Interviewer: A lysine stands on a target helix, its charge set among methionine, isoleucine and tyrosine neighbours. The target is a bacterial guanylate cyclase domain-containing protein, and the binder is an antibody Fv.

The target sequence: MTSMNEDIAKNIVFDKLLGENSIPVRLRTKSSFSMGEIKILYHALDFLIDFYQEKTEIPKKLALVFVDVYGAFSFREGMYDKKMLNELEDIGIELQDKATQLLS

The starting design: VH: QVQLVQSGAEVKKPGASVKVSCKASGYTFTDAEIHWVRQAPGQGLEWVGWIFAEEGFAFYAQKFRGRVTMTRDTSISTAYMELSRLRSDDTAVYYCARVLLLGIISALYLDPWGRGTLVTVSS VL: QAVLTQPPSVSGAPGQRVTISCTGSSSIFGRRRRVHWYQQLPGTAPKLLIYENNKRPSGVPDRFSGSKSGTSASLAITGLQAEDEADYYCQSLGPGSLAYVFGGGTQLTVL

In silico complex, binder last:
Amino acid sequence: MTSMNEDIAKNIVFDKLLGENSIPVRLRTKSSFSMGEIKILYHALDFLIDFYQEKTEIPKKLALVFVDVYGAFSFREGMYDKKMLNELEDIGIELQDKATQLLS
Amino acid sequence: QVQLVQSGAEVKKPGASVKVSCKASGYTFTDAEIHWVRQAPGQGLEWVGWIFAEEGFAFYAQKFRGRVTMTRDTSISTAYMELSRLRSDDTAVYYCARVLLLGIISALYLDPWGRGTLVTVSS
Amino acid sequence: QAVLTQPPSVSGAPGQRVTISCTGSSSIFGRRRRVHWYQQLPGTAPKLLIYENNKRPSGVPDRFSGSKSGTSASLAITGLQAEDEADYYCQSLGPGSLAYVFGGGTQLTVL
């Protein structure tokens, strides 16, 4: 079942960006994740952008996700090789752009 | 050897639907997306959408939302694109192509391509 | 709507060098977006020619090269040969990192 709705989209965002099994935690513990997970996260965020575009309020937990999203994908030299650091930064930038769209 | 083998040409009337198949071999089907790209006669390439084989999530170009459905059957490594409410300007060759997802950094290019499926929509 | 702009046609004589440009907005190229190039010979499916701006897959001759700077990418073909007569498409990831965007294509004629 691949249908997207607000509850599914929020749960994807929370699962991937908050908590003990989130992508940011896995990056710090050098655990794996896939570009497929990133694309699913992007899809969920695009759904929420559309869902909230006519609204003036969002849930606090959803806003909390974005407080440090750029930093969650930024690492100092030596943590990853340079190609990987650039790829992670690109993900952080995209997530920040989607957060800006969601909150605008 | 990685291959994408597409179903044969279709002739349809306006208002009908068409379902094109794309059978993959030579790689782990669930490691990749299948993208669909169409090309009308004498025209350029137009991206239609993708499906992620493992999860079955699909994402469509805005132009096709509401008319296109992408599905897959992982047991036979096959992706499908169905386009409904056909009109004459849907006449095109429909290509499938693979985007392999490689860990947390993936190649975001289309390789290989199927040979294409001509869909002709005529009155 | 994101757009990648290519010249509709270019031409060259055998042995010459030609270039094909691909220009996008900063929203496409200003975030280290990669550009890929595809060759479509007459009557055939597109084939990957250049990936990640400047990398060649196995089997593509080194007379094909790519580059990207700012909002512009370029495919260069040196030592032009008759079999290079084809359509060439650039492609990149669109805004939002989910949709793909193709350039309009460039018809290369070898004179």

How should I read your answers?

Designer: Structures and binding changes alike are computer predictions, not lab measurements. Binder residues carry HC or LC, for heavy or light chain, and all others are the target's. Numbering runs sequentially along each chain.

Interviewer: Does S to F at HC position 106, in CDR-H3, favour binding or disfavour it?

Designer: The starting design has no reliable placement, so the serine's partners are unknown. The prediction disfavours the mutation. This mutant cannot be placed either, leaving no contacts to explain why.

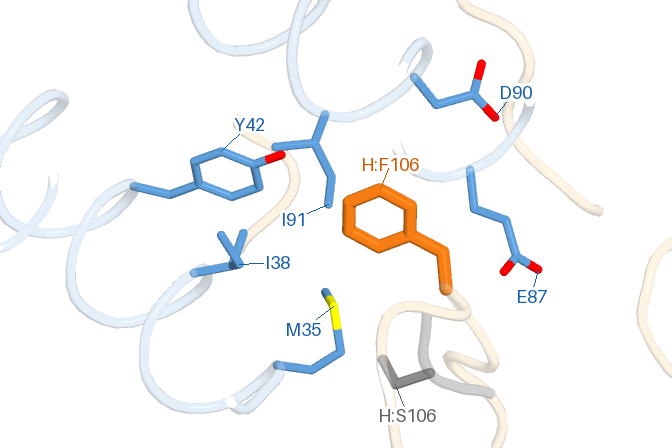
S to F at HC position 106 near target M35, Y42 and I91, with the old binder overlaid on the new pose, the old side chain gray, the new orange and target residues blue. Only one of the repeated predictions is pictured each time, with dashes for its possible hydrogen bonds; the description keeps to bonds found in a majority of the models.

Interviewer: Briefly, what do R to D at LC position 33 and E to W at LC position 52 do?

Designer: Neither old residue has known partners. Together the mutations impair predicted binding, and the pose remains too uncertain to blame either.

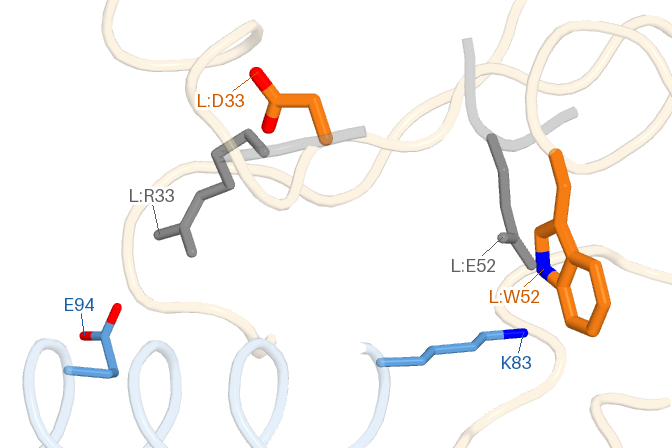
R to D at LC position 33 and E to W at LC position 52, with target K83 and E94.

Interviewer: Suppose R to W at LC position 32 were present. Would this be a poorer binder?

Designer: This CDR-L1 arginine's contacts are also unknown. Yes, a poorer one is predicted, again without a trustworthy pose. The starting design stays.

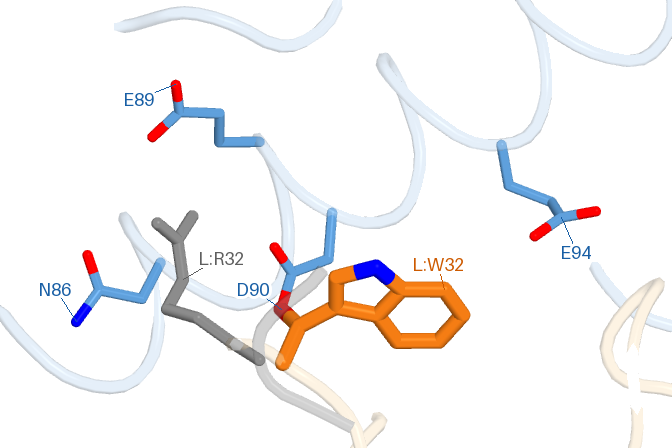
R to W at LC position 32, with target N86, E89, D90 and E94.

Interviewer: How do R to Y at LC position 34 and S to G at LC position 97 alter recognition?

Designer: Neither original residue can be located against the target. Modelled recognition improves, making this the best design so far. A pose emerges, with LC Y34 brushing K83 and E87, and LC G97 grazing K39, Y42 and E94. Removing a positive charge near K83 may help, or glycine may let CDR-L3 settle, but the effects cannot be separated.

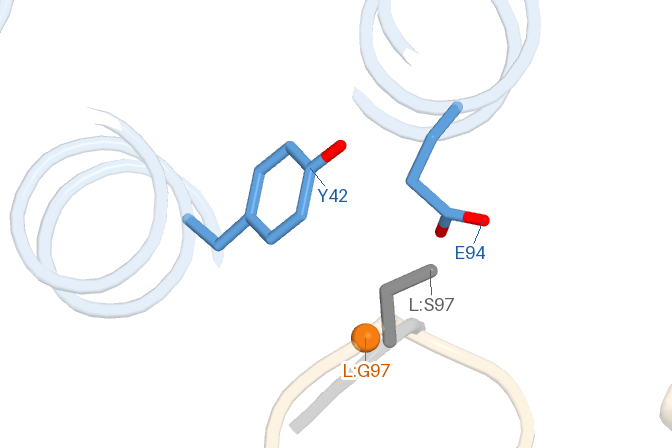
S to G at LC position 97, with target Y42 and E94.

Interviewer: True or false: I to W at HC position 105 with R to E at LC position 31 changes binding very little.

Designer: HC I105 rests against M35 and I91, while LC R31 forms a salt bridge with E94. False; predicted binding deteriorates sharply, and both mutations are dropped. The pose becomes unreliable. Glutamate could repel E94 and tryptophan could crowd its neighbours, so either might be responsible.

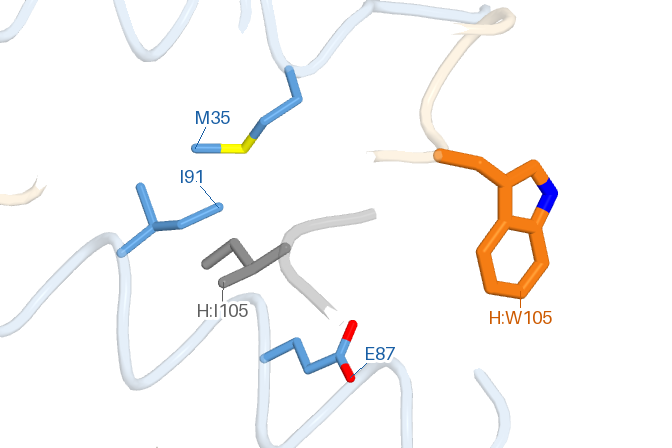
I to W at HC position 105, overlaid on the earlier pose, with target M35, E87 and I91.

Interviewer: Tell me whether the mutant with F to V at HC position 59 and K to Q at LC position 55 gains or loses affinity.

Designer: HC F59 lies against H43, and LC K55 sits near the similarly charged K83. It gains predicted affinity, so both mutations carry forward. Neither new residue keeps a steady contact. HC F57 now meets H43, while HC F52 loses its packing on I40 and HC A58 its backbone hydrogen bond to H43. Relief of charge repulsion is plausible, as is a better arrangement of CDR-H2.

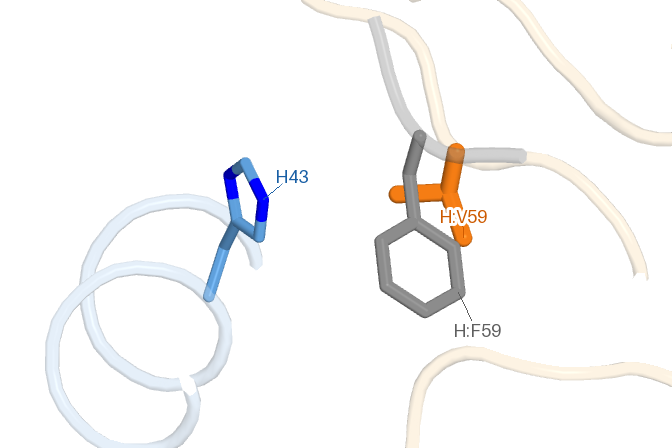
F to V at HC position 59, with target H43.

Interviewer: Does I to G at HC position 104, with L to I at LC position 98, favour binding?

Designer: HC I104 touches K83, and LC L98 nestles against K39, Y42 and H43. The pair disfavours modelled binding and is set aside. The glycine only skims M35, and LC I98 loses K39. Some packing appears elsewhere, but the LC R33 salt bridge to D90 and the LC G96 backbone hydrogen bond to E94 disappear. Those losses probably outweigh the gains.

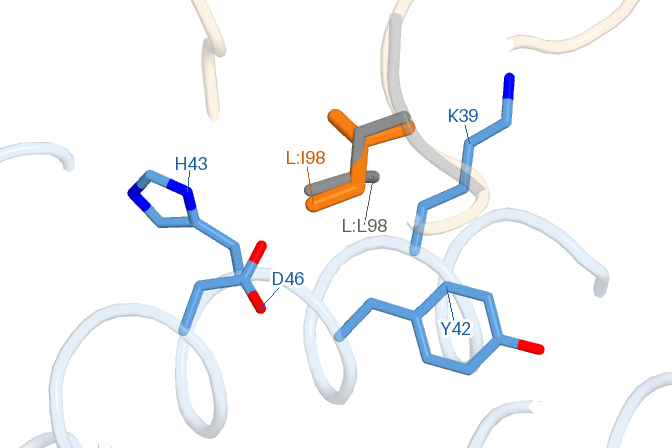
L to I at LC position 98, with target K39, Y42, H43 and D46.

Interviewer: Briefly, R to L at LC position 32 plus L to D at LC position 98?

Designer: LC R32 pairs with E89 and leans on I93, while LC L98 covers K39, Y42 and H43. Predicted binding is severely impaired, so neither is kept. No dependable pose remains. Losing a salt bridge while putting a charge into a packed spot may explain it.

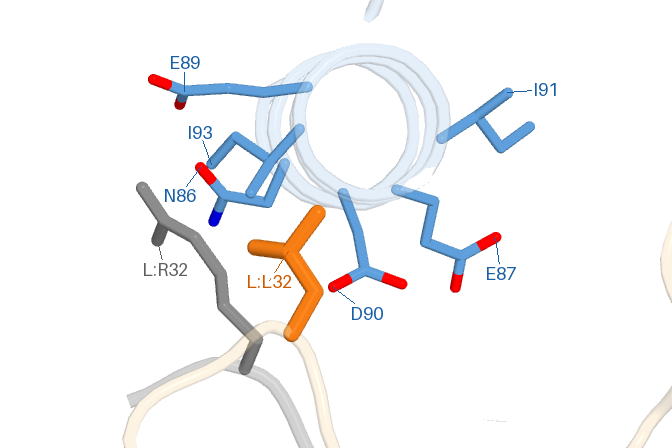
R to L at LC position 32, overlaid on the earlier pose, with target E89, D90 and I93.

Interviewer: Suppose HC position 52 goes from F to N. Is the binder poorer?

Designer: The phenylalanine hardly reaches I40. No, it is predicted to be better, and becomes the best design so far. HC N52 fits against I40, the HC E55 backbone hydrogen-bonds to T2, and HC F57 gains T2 and M4. The smaller side chain seemingly lets CDR-H2 approach the target's N-terminus.

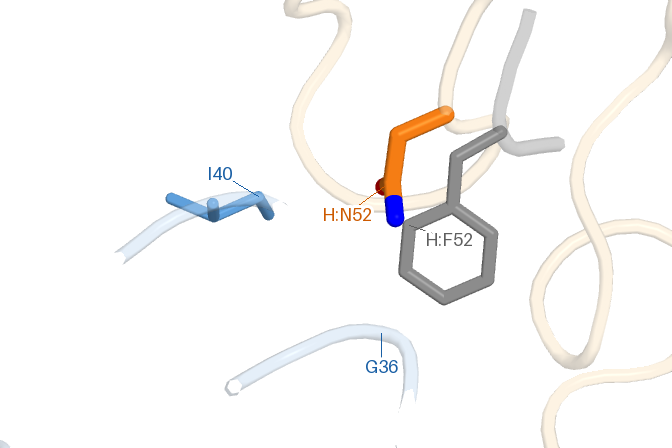
F to N at HC position 52, with target G36 and I40.

Interviewer: How do A to T at HC position 58 and V to F at HC position 59 alter recognition?

Designer: HC A58 grazes H43, and HC V59 by now packs against it. Computed recognition worsens, so both old residues stay. HC T58 makes a backbone hydrogen bond to H43 and HC F59 rests on it, but HC F57 loses that histidine, and contacts shift in other loops. The restored ring may compete with HC F57, though neither mutation is isolated.

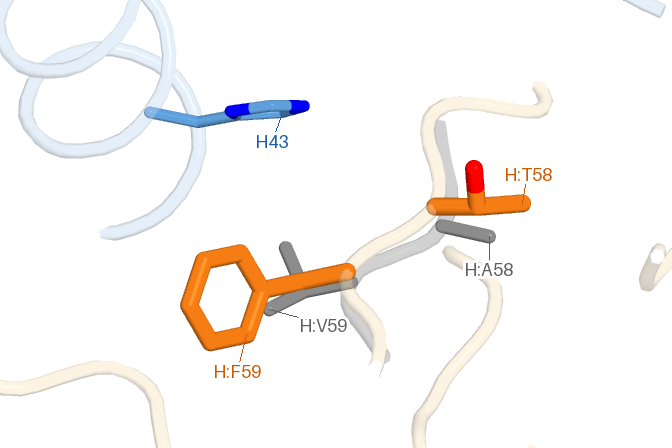
A to T at HC position 58 and V to F at HC position 59, with target H43.

Interviewer: True or false: I to N at HC position 105 with L to W at HC position 108 makes little difference.

Designer: HC I105 now lies against K83 and M84, and HC L108 against K39. False; predicted binding improves, and both carry forward. HC N105 merely brushes E87, HC W108 spans M35 and K39, and LC R32 loses its packing on E89. The broad indole may bury more nonpolar surface, but the credit belongs to the pair.

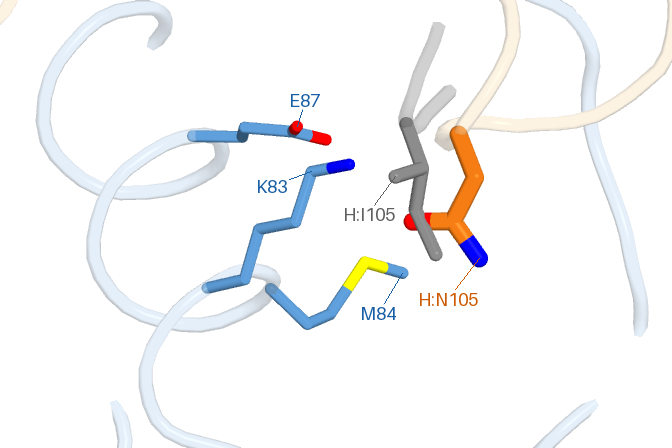
I to N at HC position 105, with target K83, M84 and E87.

Interviewer: Tell me whether R to K at LC position 33 gains or loses affinity.

Designer: The arginine forms a salt bridge with D90. Neither; expected affinity is about the same, and arginine stays. Lysine touches N86 and D90 and bridges to E89, so one acidic partner apparently substitutes for another.

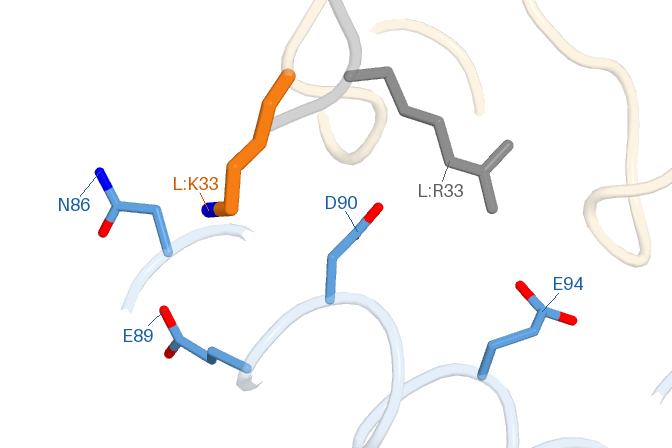
R to K at LC position 33, with target N86, E89, D90 and E94.

Interviewer: Does R to N at LC position 32 favour binding or disfavour it?

Designer: At this stage the arginine has no lasting contact. Neither, the prediction suggests, so the design stands. Asparagine settles against N86, which seems to add little.

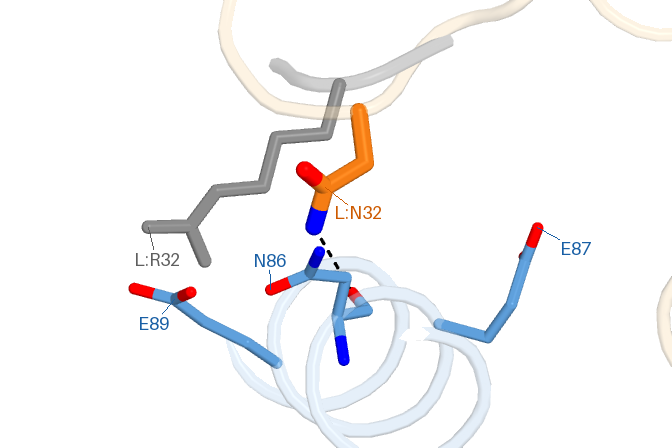
R to N at LC position 32, with target N86, E87 and E89.

Interviewer: Briefly, G to H at LC position 97 and binding?

Designer: The glycine lightly touches Y42 and E94. No clear effect is predicted, and glycine remains. Histidine packs against both and hydrogen-bonds to E94, while LC R32 takes over the D90 salt bridge from LC R33. The contacts don't explain why the additions bring no gain.

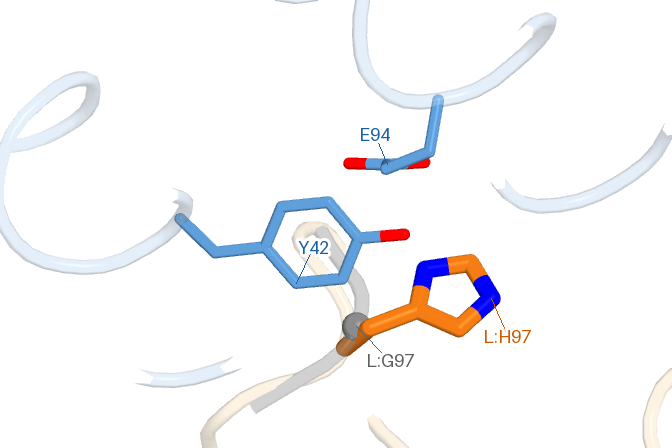
G to H at LC position 97, with target Y42 and E94.

Interviewer: Suppose N to I at HC position 52 and I to M at HC position 104 were present. A poorer binder?

Designer: HC N52 now only skims I40, while HC I104 sits among F33, M35 and M84. Yes, a poorer one in the prediction. HC I52 presses on I40, but HC M104 loses M35 and HC F57 loses I8. Methionine may fit less snugly, or isoleucine may displace CDR-H2.

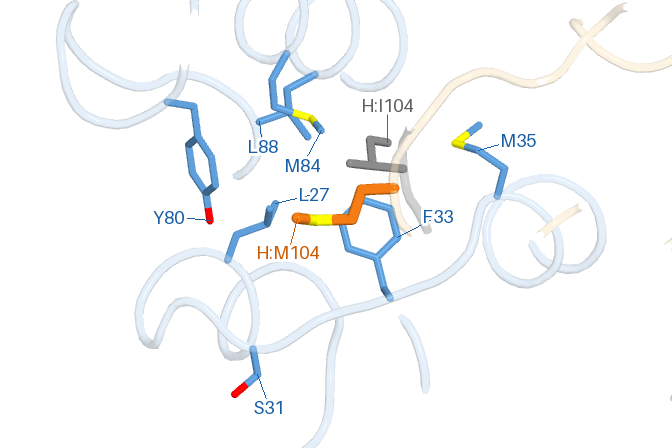
I to M at HC position 104, with target F33, M35, Y80 and M84.

Interviewer: Which design is best overall?

Designer: Its HC has F to N at position 52, F to V at 59, I to N at 105 and L to W at 108. Its LC has R to Y at position 34, K to Q at 55 and S to G at 97. It is predicted to bind far better than the start, with a confidently modelled interface.

Its sequence: VH: QVQLVQSGAEVKKPGASVKVSCKASGYTFTDAEIHWVRQAPGQGLEWVGWINAEEGFAVYAQKFRGRVTMTRDTSISTAYMELSRLRSDDTAVYYCARVLLLGINSAWYLDPWGRGTLVTVSS VL: QAVLTQPPSVSGAPGQRVTISCTGSSSIFGRRRYVHWYQQLPGTAPKLLIYENNQRPSGVPDRFSGSKSGTSASLAITGLQAEDEADYYCQSLGPGGLAYVFGGGTQLTVL

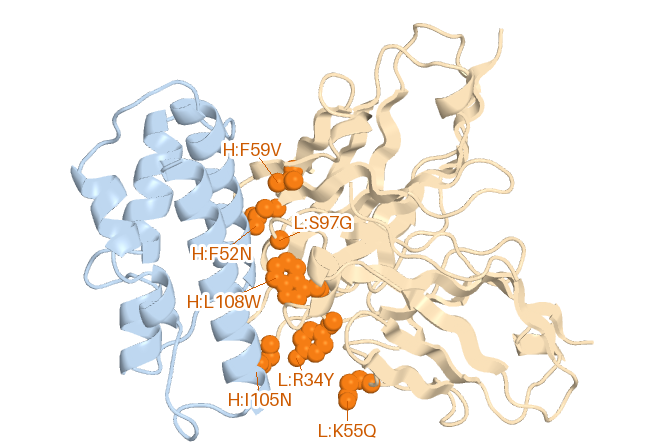
The final complex, target pale blue and binder pale orange, with side chains that differ from the start as orange spheres.

Interviewer: What does this target want from a binder?

Designer: The predictions favour surrounding that lysine, K39. HC E33 supplies a salt bridge and LC Y100 a hydrogen bond, while HC W50, HC L101, HC W108 and LC L98 pack around it. They also favour nonpolar side chains nearby: HC I104 against F33, M35 and M84, and the ring of HC F57 between the N-terminal region, I40 and H43. Opposite charges complete the site, pairing LC R31 with E94 and D97, LC R33 with D90, and LC E52 with K83.

Modest side chains are preferred at HC positions 52 and 59, while LC K33, LC N32 and LC H97 are each tolerated. Though the evidence comes mostly from paired mutations, the predictions argue against acids at LC positions 31, 33 and 98, positive charges near K83, large rings at HC positions 105 and 106, and glycine or methionine in place of HC I104.